# Designing a minibinder for polynucleotide kinase

The target is polynucleotide kinase from Hymenobacter.

Target sequence: MVILLDLDGVLITTPHWRAVENEPDGFFKFDARATANLATILAETNAALVLTTSHRINHSLAEWAAFFQIRGLAPAAISKVNDRTTLPPAGSRADEVAAWVAAHGTLANYVVLDDDLSLHGLPPAIKSRCVITKPLLGLDADATQQALHILRSYPALPIL

Starting binder: FLDFDDLDEDEMEYMFRYFVKYGYTDDDLEEIFRRLEEEADSDEKPTVRRLYRYIKRRFRRYRRLQ

Co-folded model of the target and the binder:
Amino acid sequence: MVILLDLDGVLITTPHWRAVENEPDGFFKFDARATANLATILAETNAALVLTTSHRINHSLAEWAAFFQIRGLAPAAISKVNDRTTLPPAGSRADEVAAWVAAHGTLANYVVLDDDLSLHGLPPAIKSRCVITKPLLGLDADATQQALHILRSYPALPIL
Amino acid sequence: FLDFDDLDEDEMEYMFRYFVKYGYTDDDLEEIFRRLEEEADSDEKPTVRRLYRYIKRRFRRYRRLQ
């Protein structure tokens, strides 16, 4: 099971008129409710994380593992949606997700957790696996139940 | 970026359109503004309440025109 995970608008729900607070490790503080909900999903599914966040370009996978551990999160594995080192263009999230699915996710059991409205433009087969969060709420109880439903509902193989 | 200390009507209208764009419900807004007011410094709480009143009024008008 795989979670394509954004941070802003998912785990980081700070209103855009406030500065995001940092933890002592120098990275952003996560919303406590959203973090507890992700911990629940990880414990129930043993999912790996694939980072879609634009912040992914600034840190190594080892640094990401440490950031999550300090915040009480224990994913089975961590990778990045692609190998970009520069900030992706605004509105390109759907393209990044679609490229990942084409390369890695053809029969994978995955969910996308993201607030990016470009995801509404994805093909139905991919869009049906997206939980598009409301940024000031993030990964709330409703989004958590949608994610668990998607991960528990593995798609049937085509009959050929 | 909004200047929350000097929140004018154009900024409040921007916030209304933001909430429309993401499909926030009345229950969502109630929870968000409760948390914002709880977390605000005492001198910011009147501005949080003023914004919430504006957003509620704008949603009532918006829904009538739908």
């Amino acid at each position: 099971m795989v979670i394509l995970l954004d941070l802003d608008g998912v785990l980081i729900t700070t209103p855009h008129w406030r500065a995001v607070e940092n933890e002592p490790d120098g990275f952003f503080k996560f919303d406590a409710r959203a973090t507890a909900n992700l911990a629940t999903i990880l414990a129930e599914t043993n999912a790996a994380l694939v980072l879609t966040t634009s912040h992914r370009i600034n840190h190594s996978l080892a640094e990401w593992a440490a950031f999550f551990q300090i915040r009480g999160l224990a994913p089975a594995a961590i990778s990045k949606v692609n190998d970009r080192t520069t900030l992706p263009p605004a509105g390109s999230r759907a393209d990044e997700v679609a490229a990942w699915v084409a390369a890695h996710g053809t029969l994978a059991n995955y969910v996308v957790l993201d607030d990016d409205l470009s995801l509404h433009g994805l093909p139905p087969a991919i869009k049906s696996r997206c939980v598009i969060t409301k940024p000031l709420l993030g990964l709330d109880a409703d989004a958590t139940q949608q994610a668990l439903h998607i991960l528990r509902s593995y798609p049937a193989l085509p009959i050929l | 970026f909004l200047d929350f200390d000097d929140l004018d009507e154009d900024e409040m209208e921007y916030m209304f359109r933001y909430f429309v764009k993401y499909g926030y419900t009345d229950d969502d807004l109630e929870e968000i503004f409760r948390r914002l007011e709880e977390e605000a410094d005492s001198d910011e709480k009147p501005t949080v309440r003023r914004l919430y009143r504006y957003i509620k009024r704008r949603f009532r008008r918006y829904r009538r025109l739908q």

All structures and binding effects here are computational predictions, not experimental measurements.

## Helix 2 and the binder's loops

Problem: What does L to E at position 36, in the binder's second helix, do?

Solution: The mutation is predicted to be neutral, so the starting design remains the running best. Leucine lies against target W17. Glutamate keeps that contact, reaches target P15, hydrogen-bonds to W17 and forms a salt bridge with target R18. The cost of shielding a charge from water may cancel these gains.

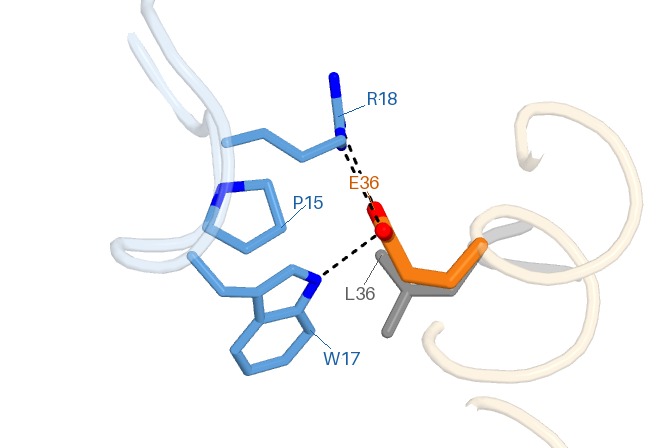
L to E at position 36 beside target P15, W17 and R18, with the old side chain gray, the new one orange and target residues blue. Only one of the repeated predictions is pictured each time, with dashes for its possible hydrogen bonds; only those that persist from model to model count as bonds in the text.

Problem: How does Y to E at position 24, in the loop after helix 1, fare?

Solution: It is predicted to be deleterious and is dropped. Tyrosine covers target K134, L136 and L137 and hydrogen-bonds to the L136 backbone. Glutamate keeps only K134, probably leaving the two leucines less well covered.

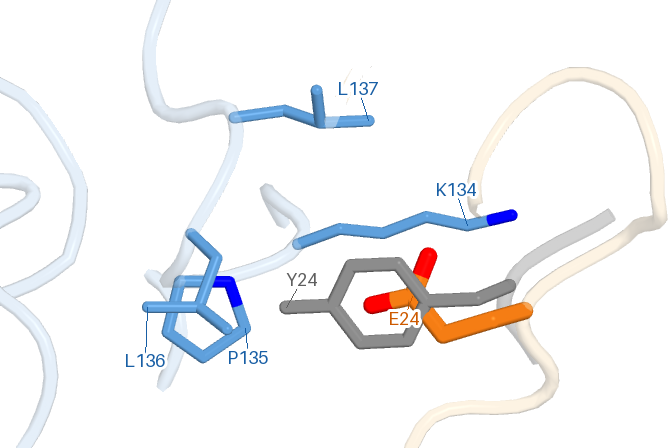
Y to E at position 24, with target K134, P135, L136 and L137.

Problem: What about F to Y at position 1, in the N-terminal loop, with Y to F at position 24?

Solution: This variant is predicted to bind worse and is discarded. Binder Y1 retains target W17 and adds A19. Binder F24 still meets target K134 and L137 but, lacking a hydroxyl, loses the backbone hydrogen bond, and its packing on L136 goes too. That is a plausible cause, though neither mutation is isolated.

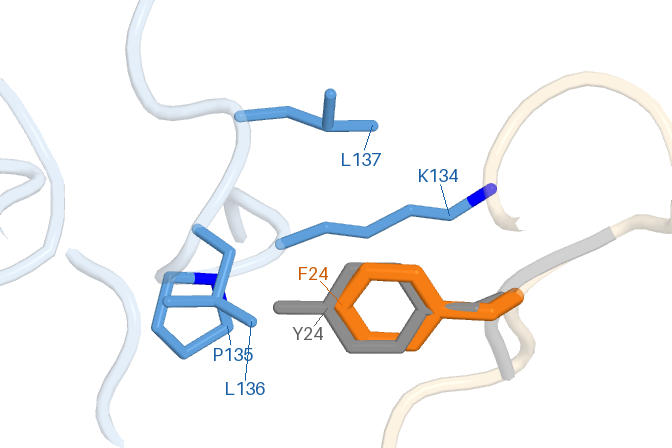
Y to F at position 24, with target K134, P135, L136 and L137.

Problem: What follows from L to I at position 36 and E to D at position 44, in helix 3?

Solution: The modelled interface is about as good, and neither is kept. Isoleucine rests on target W17 as leucine does, and neither acid at position 44 makes a lasting target contact.

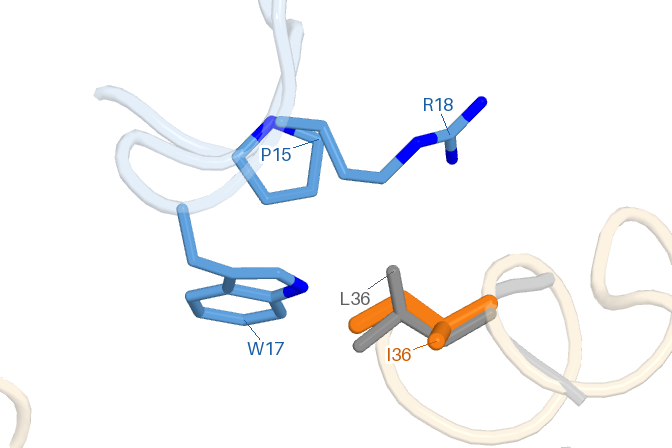
L to I at position 36, with target P15, W17 and R18.

Problem: How does I to V at position 32, in helix 2, compare?

Solution: It is predicted to stabilize the complex, and this design becomes the running best. Both side chains touch target L136 and L137. Elsewhere, binder D28 gains packing on target K134, while binder G23 loses its hydrogen bond to K134 and binder E39 its salt bridge with target R18. Valine, one carbon smaller, may fit more comfortably, but the contacts offer no clear explanation.

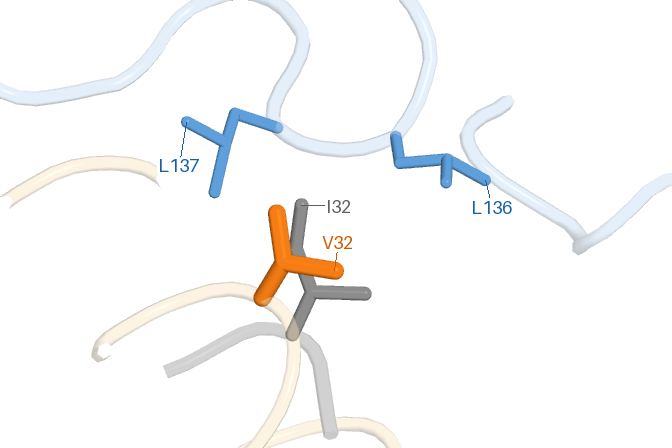
I to V at position 32, with target L136 and L137.

## The end of helix 1 and its neighbors

Problem: What happens with Y to A at position 22, in helix 1, and E to D at position 44?

Solution: The modelled interface deteriorates sharply, so V32 remains the only mutation carried forward. Tyrosine lies across target L117 and P135, whereas alanine merely grazes K134. Binder E44, which in the running best pairs with target R18, loses that salt bridge as aspartate. Losing the ring probably matters, but both mutations remove contacts.

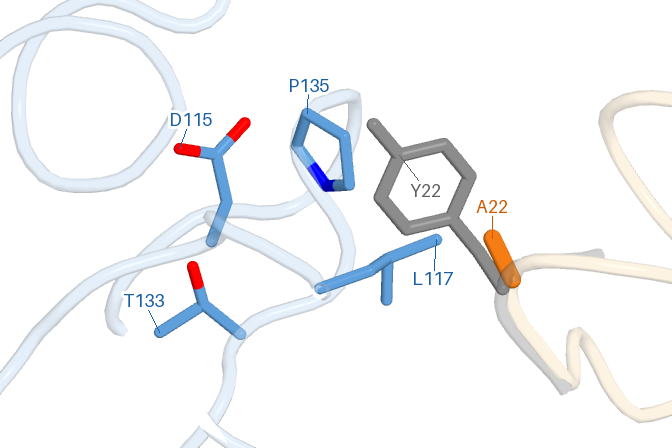
Y to A at position 22, with target D115, L117, T133 and P135.

Problem: What is the effect of Y to P at position 24?

Solution: It is predicted to be strongly deleterious and is abandoned. The variant cannot be placed reliably on the target. Proline removes the aromatic ring that covers target K134, P135 and L137, along with the hydrogen bond to L136, and may also distort the binder's loop.

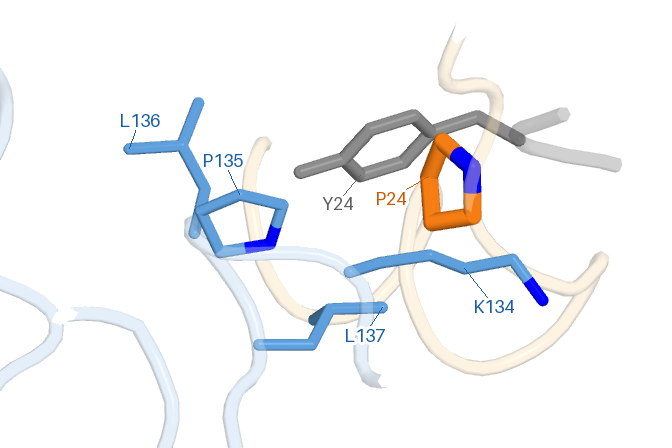
Y to P at position 24, laid onto the earlier design's pose, with target K134, P135, L136 and L137.

Problem: How do Y to K at position 22 and E to Y at position 39, in helix 2, perform together?

Solution: The design is predicted to bind far worse and is set aside. Lysine still reaches target L117 and P135. Binder Y39 meets target P15 and removes a like-charge encounter with target D31, while binder Y18 slips off target L136. A flexible, charged chain may replace a flat ring poorly, though the two effects cannot be separated.

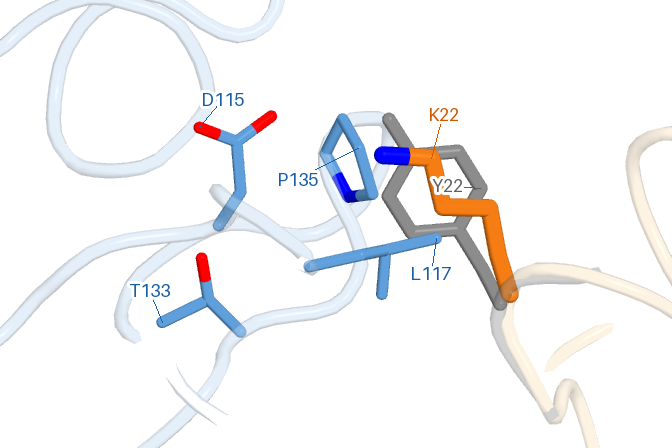
Y to K at position 22, with target D115, L117, T133 and P135.

Problem: What comes of F to L at position 1 and Y to W at position 22?

Solution: The modelled interface improves, and both mutations join V32 in the running best. Tryptophan keeps target L117 and P135, adds K134 and hydrogen-bonds to the D115 backbone. Binder position 1 moves from target W17 and R18 to H16. The larger ring and its NH donor suggest an explanation, but this step alone cannot assign credit.

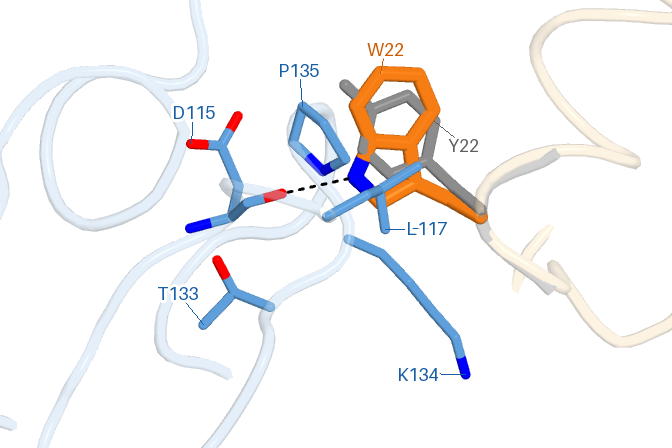
Y to W at position 22, with target D115, L117, T133, K134 and P135.

## The N-terminal loop and helix 2

Problem: What do F to I at position 4 and L to E at position 36 do?

Solution: Together they are predicted to be neutral and are not retained. Binder I4 stays on target W17, and E36 again bonds to target W17 and R18. Binder L2 gains a backbone hydrogen bond with target H16, but binder Y18 leaves target L136 and binder R35 loses its bond to target T13. Gains and losses may balance.

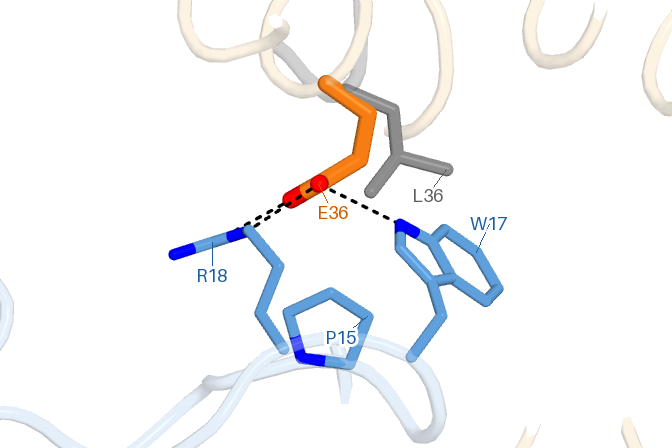
L to E at position 36, with target P15, W17 and R18.

Problem: And F to I at position 4 with L to M at position 7?

Solution: Predicted binding is about the same, so the running best stands. Binder I4 holds target W17, and M7 reaches it where leucine had no stable contact. Binder L2, however, shifts from W17 to target H16, so the loop seems mainly to redistribute its contacts.

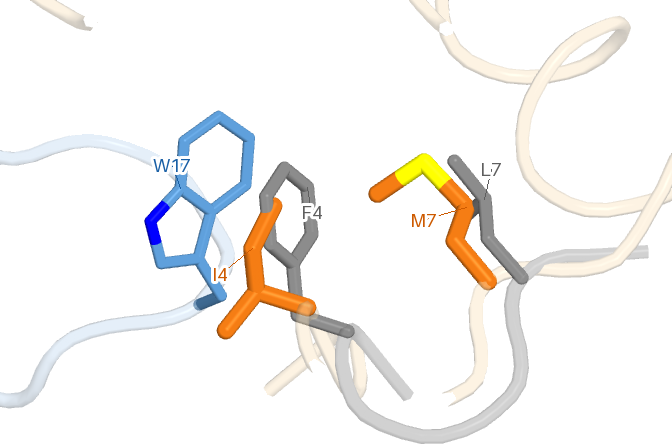
F to I at position 4 and L to M at position 7, with target W17.

Problem: How does helix 2 take D to E at position 28 and V to E at position 32?

Solution: The pair is predicted to destabilize the complex severely and is rejected. No dependable bound arrangement emerges. In the running best, binder D28 forms a salt bridge with target K134 and sits near target D140, while V32 touches target L136 and L137. A charge against those leucines is a likely problem, although the longer acid at position 28 could contribute.

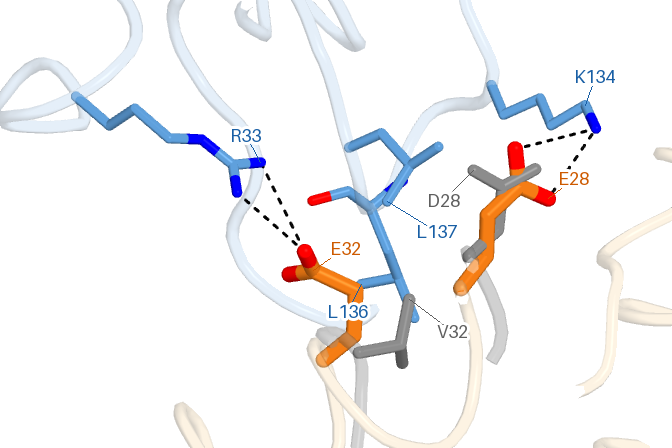
D to E at position 28 and V to E at position 32, with target R33, K134, L136 and L137.

Problem: What results from R to F at position 35 and A to I at position 40, just after helix 2?

Solution: These mutations are expected to hurt and are left behind. Despite the like charge of target R33 nearby, arginine hydrogen-bonds to target T13 and pairs with target D31. Phenylalanine makes no lasting contact, and position 40 only brushes target R18 either way. The lost polar bonds are the likelier cause, though not proven.

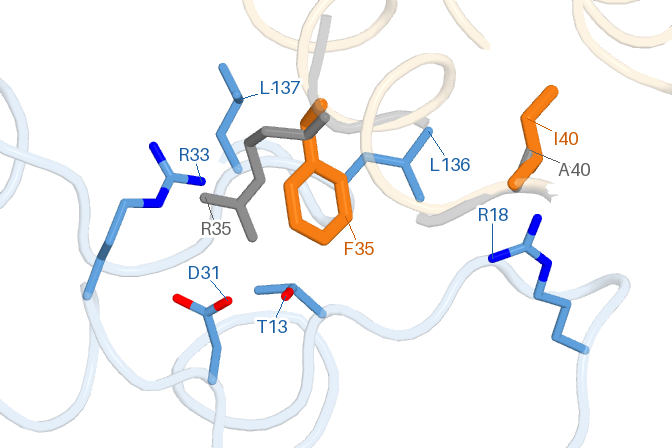
R to F at position 35 and A to I at position 40, with target T13, R18, D31, R33, L136 and L137.

## Around target H16 and W17

Problem: What does L to I at position 2 do?

Solution: It is predicted to be neutral, and leucine stays. Both isomers lean on target W17, suggesting that the exact branching matters little.

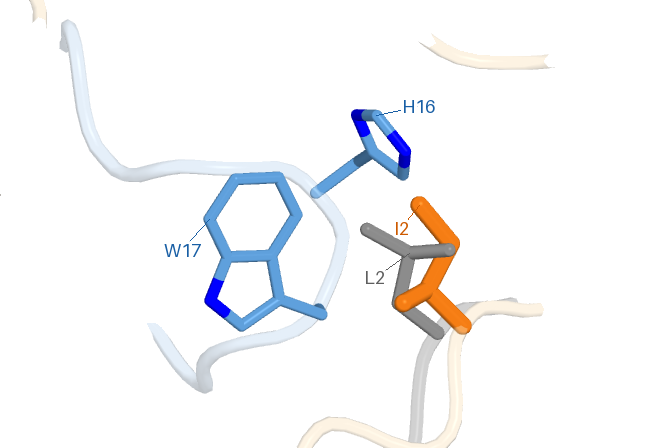
L to I at position 2, with target H16 and W17.

Problem: How does Y to M at position 18, in helix 1, fare?

Solution: The modelled interface is essentially no better or worse, and tyrosine is kept. The ring touches target H16, P135 and L136, while methionine touches only L136. Hydrophobic contact with that leucine may be enough.

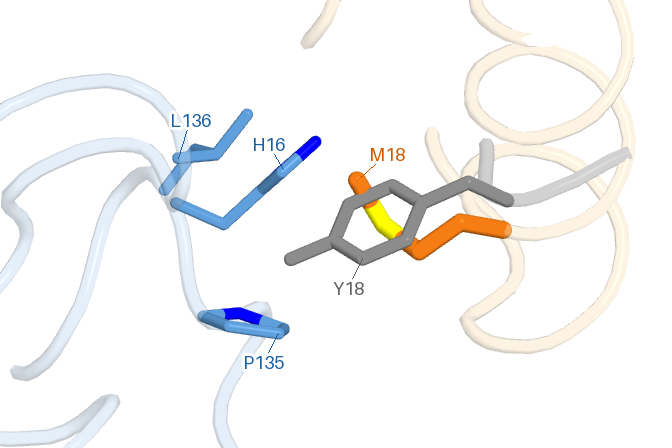
Y to M at position 18, with target H16, P135 and L136.

Problem: What about L to F at position 1?

Solution: The mutation is predicted to be neutral, so L1 stays. Either side chain rests on target H16. Because this restores the original phenylalanine while keeping W22, it points to the tryptophan as the source of the earlier joint gain.

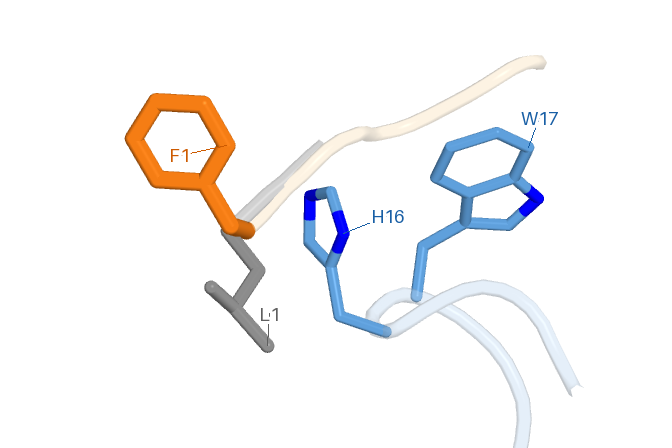
L to F at position 1, with target H16 and W17.

## What this target wants from a binder

The best design overall carries F to L at position 1, Y to W at position 22 and I to V at position 32. It is predicted to bind far better than the start, with a confidently modelled interface.

Final binder: LLDFDDLDEDEMEYMFRYFVKWGYTDDDLEEVFRRLEEEADSDEKPTVRRLYRYIKRRFRRYRRLQ

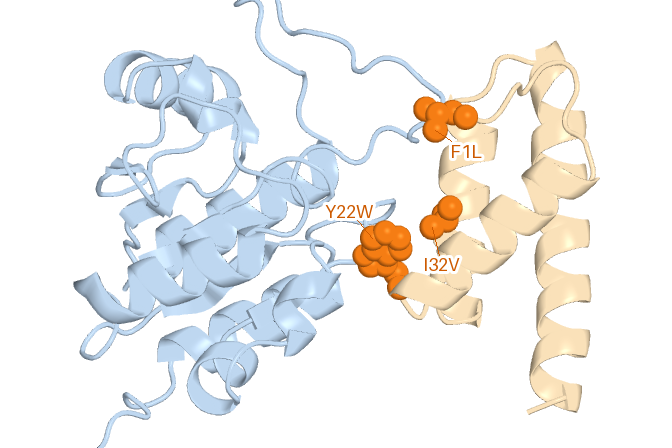
The whole final complex, with the target pale blue, the binder pale orange and side chains that differ from the start as orange spheres.

The predictions favor close coverage of the target loop from K134 to L137. Binder position 22 does best with tryptophan, which spans target L117, K134 and P135 and bonds to the D115 backbone. Position 24 favors tyrosine, offering both a ring and a hydroxyl, and position 32 favors a compact hydrophobe, valine. They also support keeping binder D28 by target K134 and binder R35 by target T13 and D31, though both were only changed in paired mutations.

Around target H16 and W17, the predictions are more permissive: binder positions 1, 2, 4 and 36 accept alternative hydrophobes, as does position 18, and extra polar bonds at 36 bring no net gain. They argue against glutamate or proline at position 24 and, less directly, against phenylalanine at 24 or 35, a small or charged residue at 22, and a charge at 32.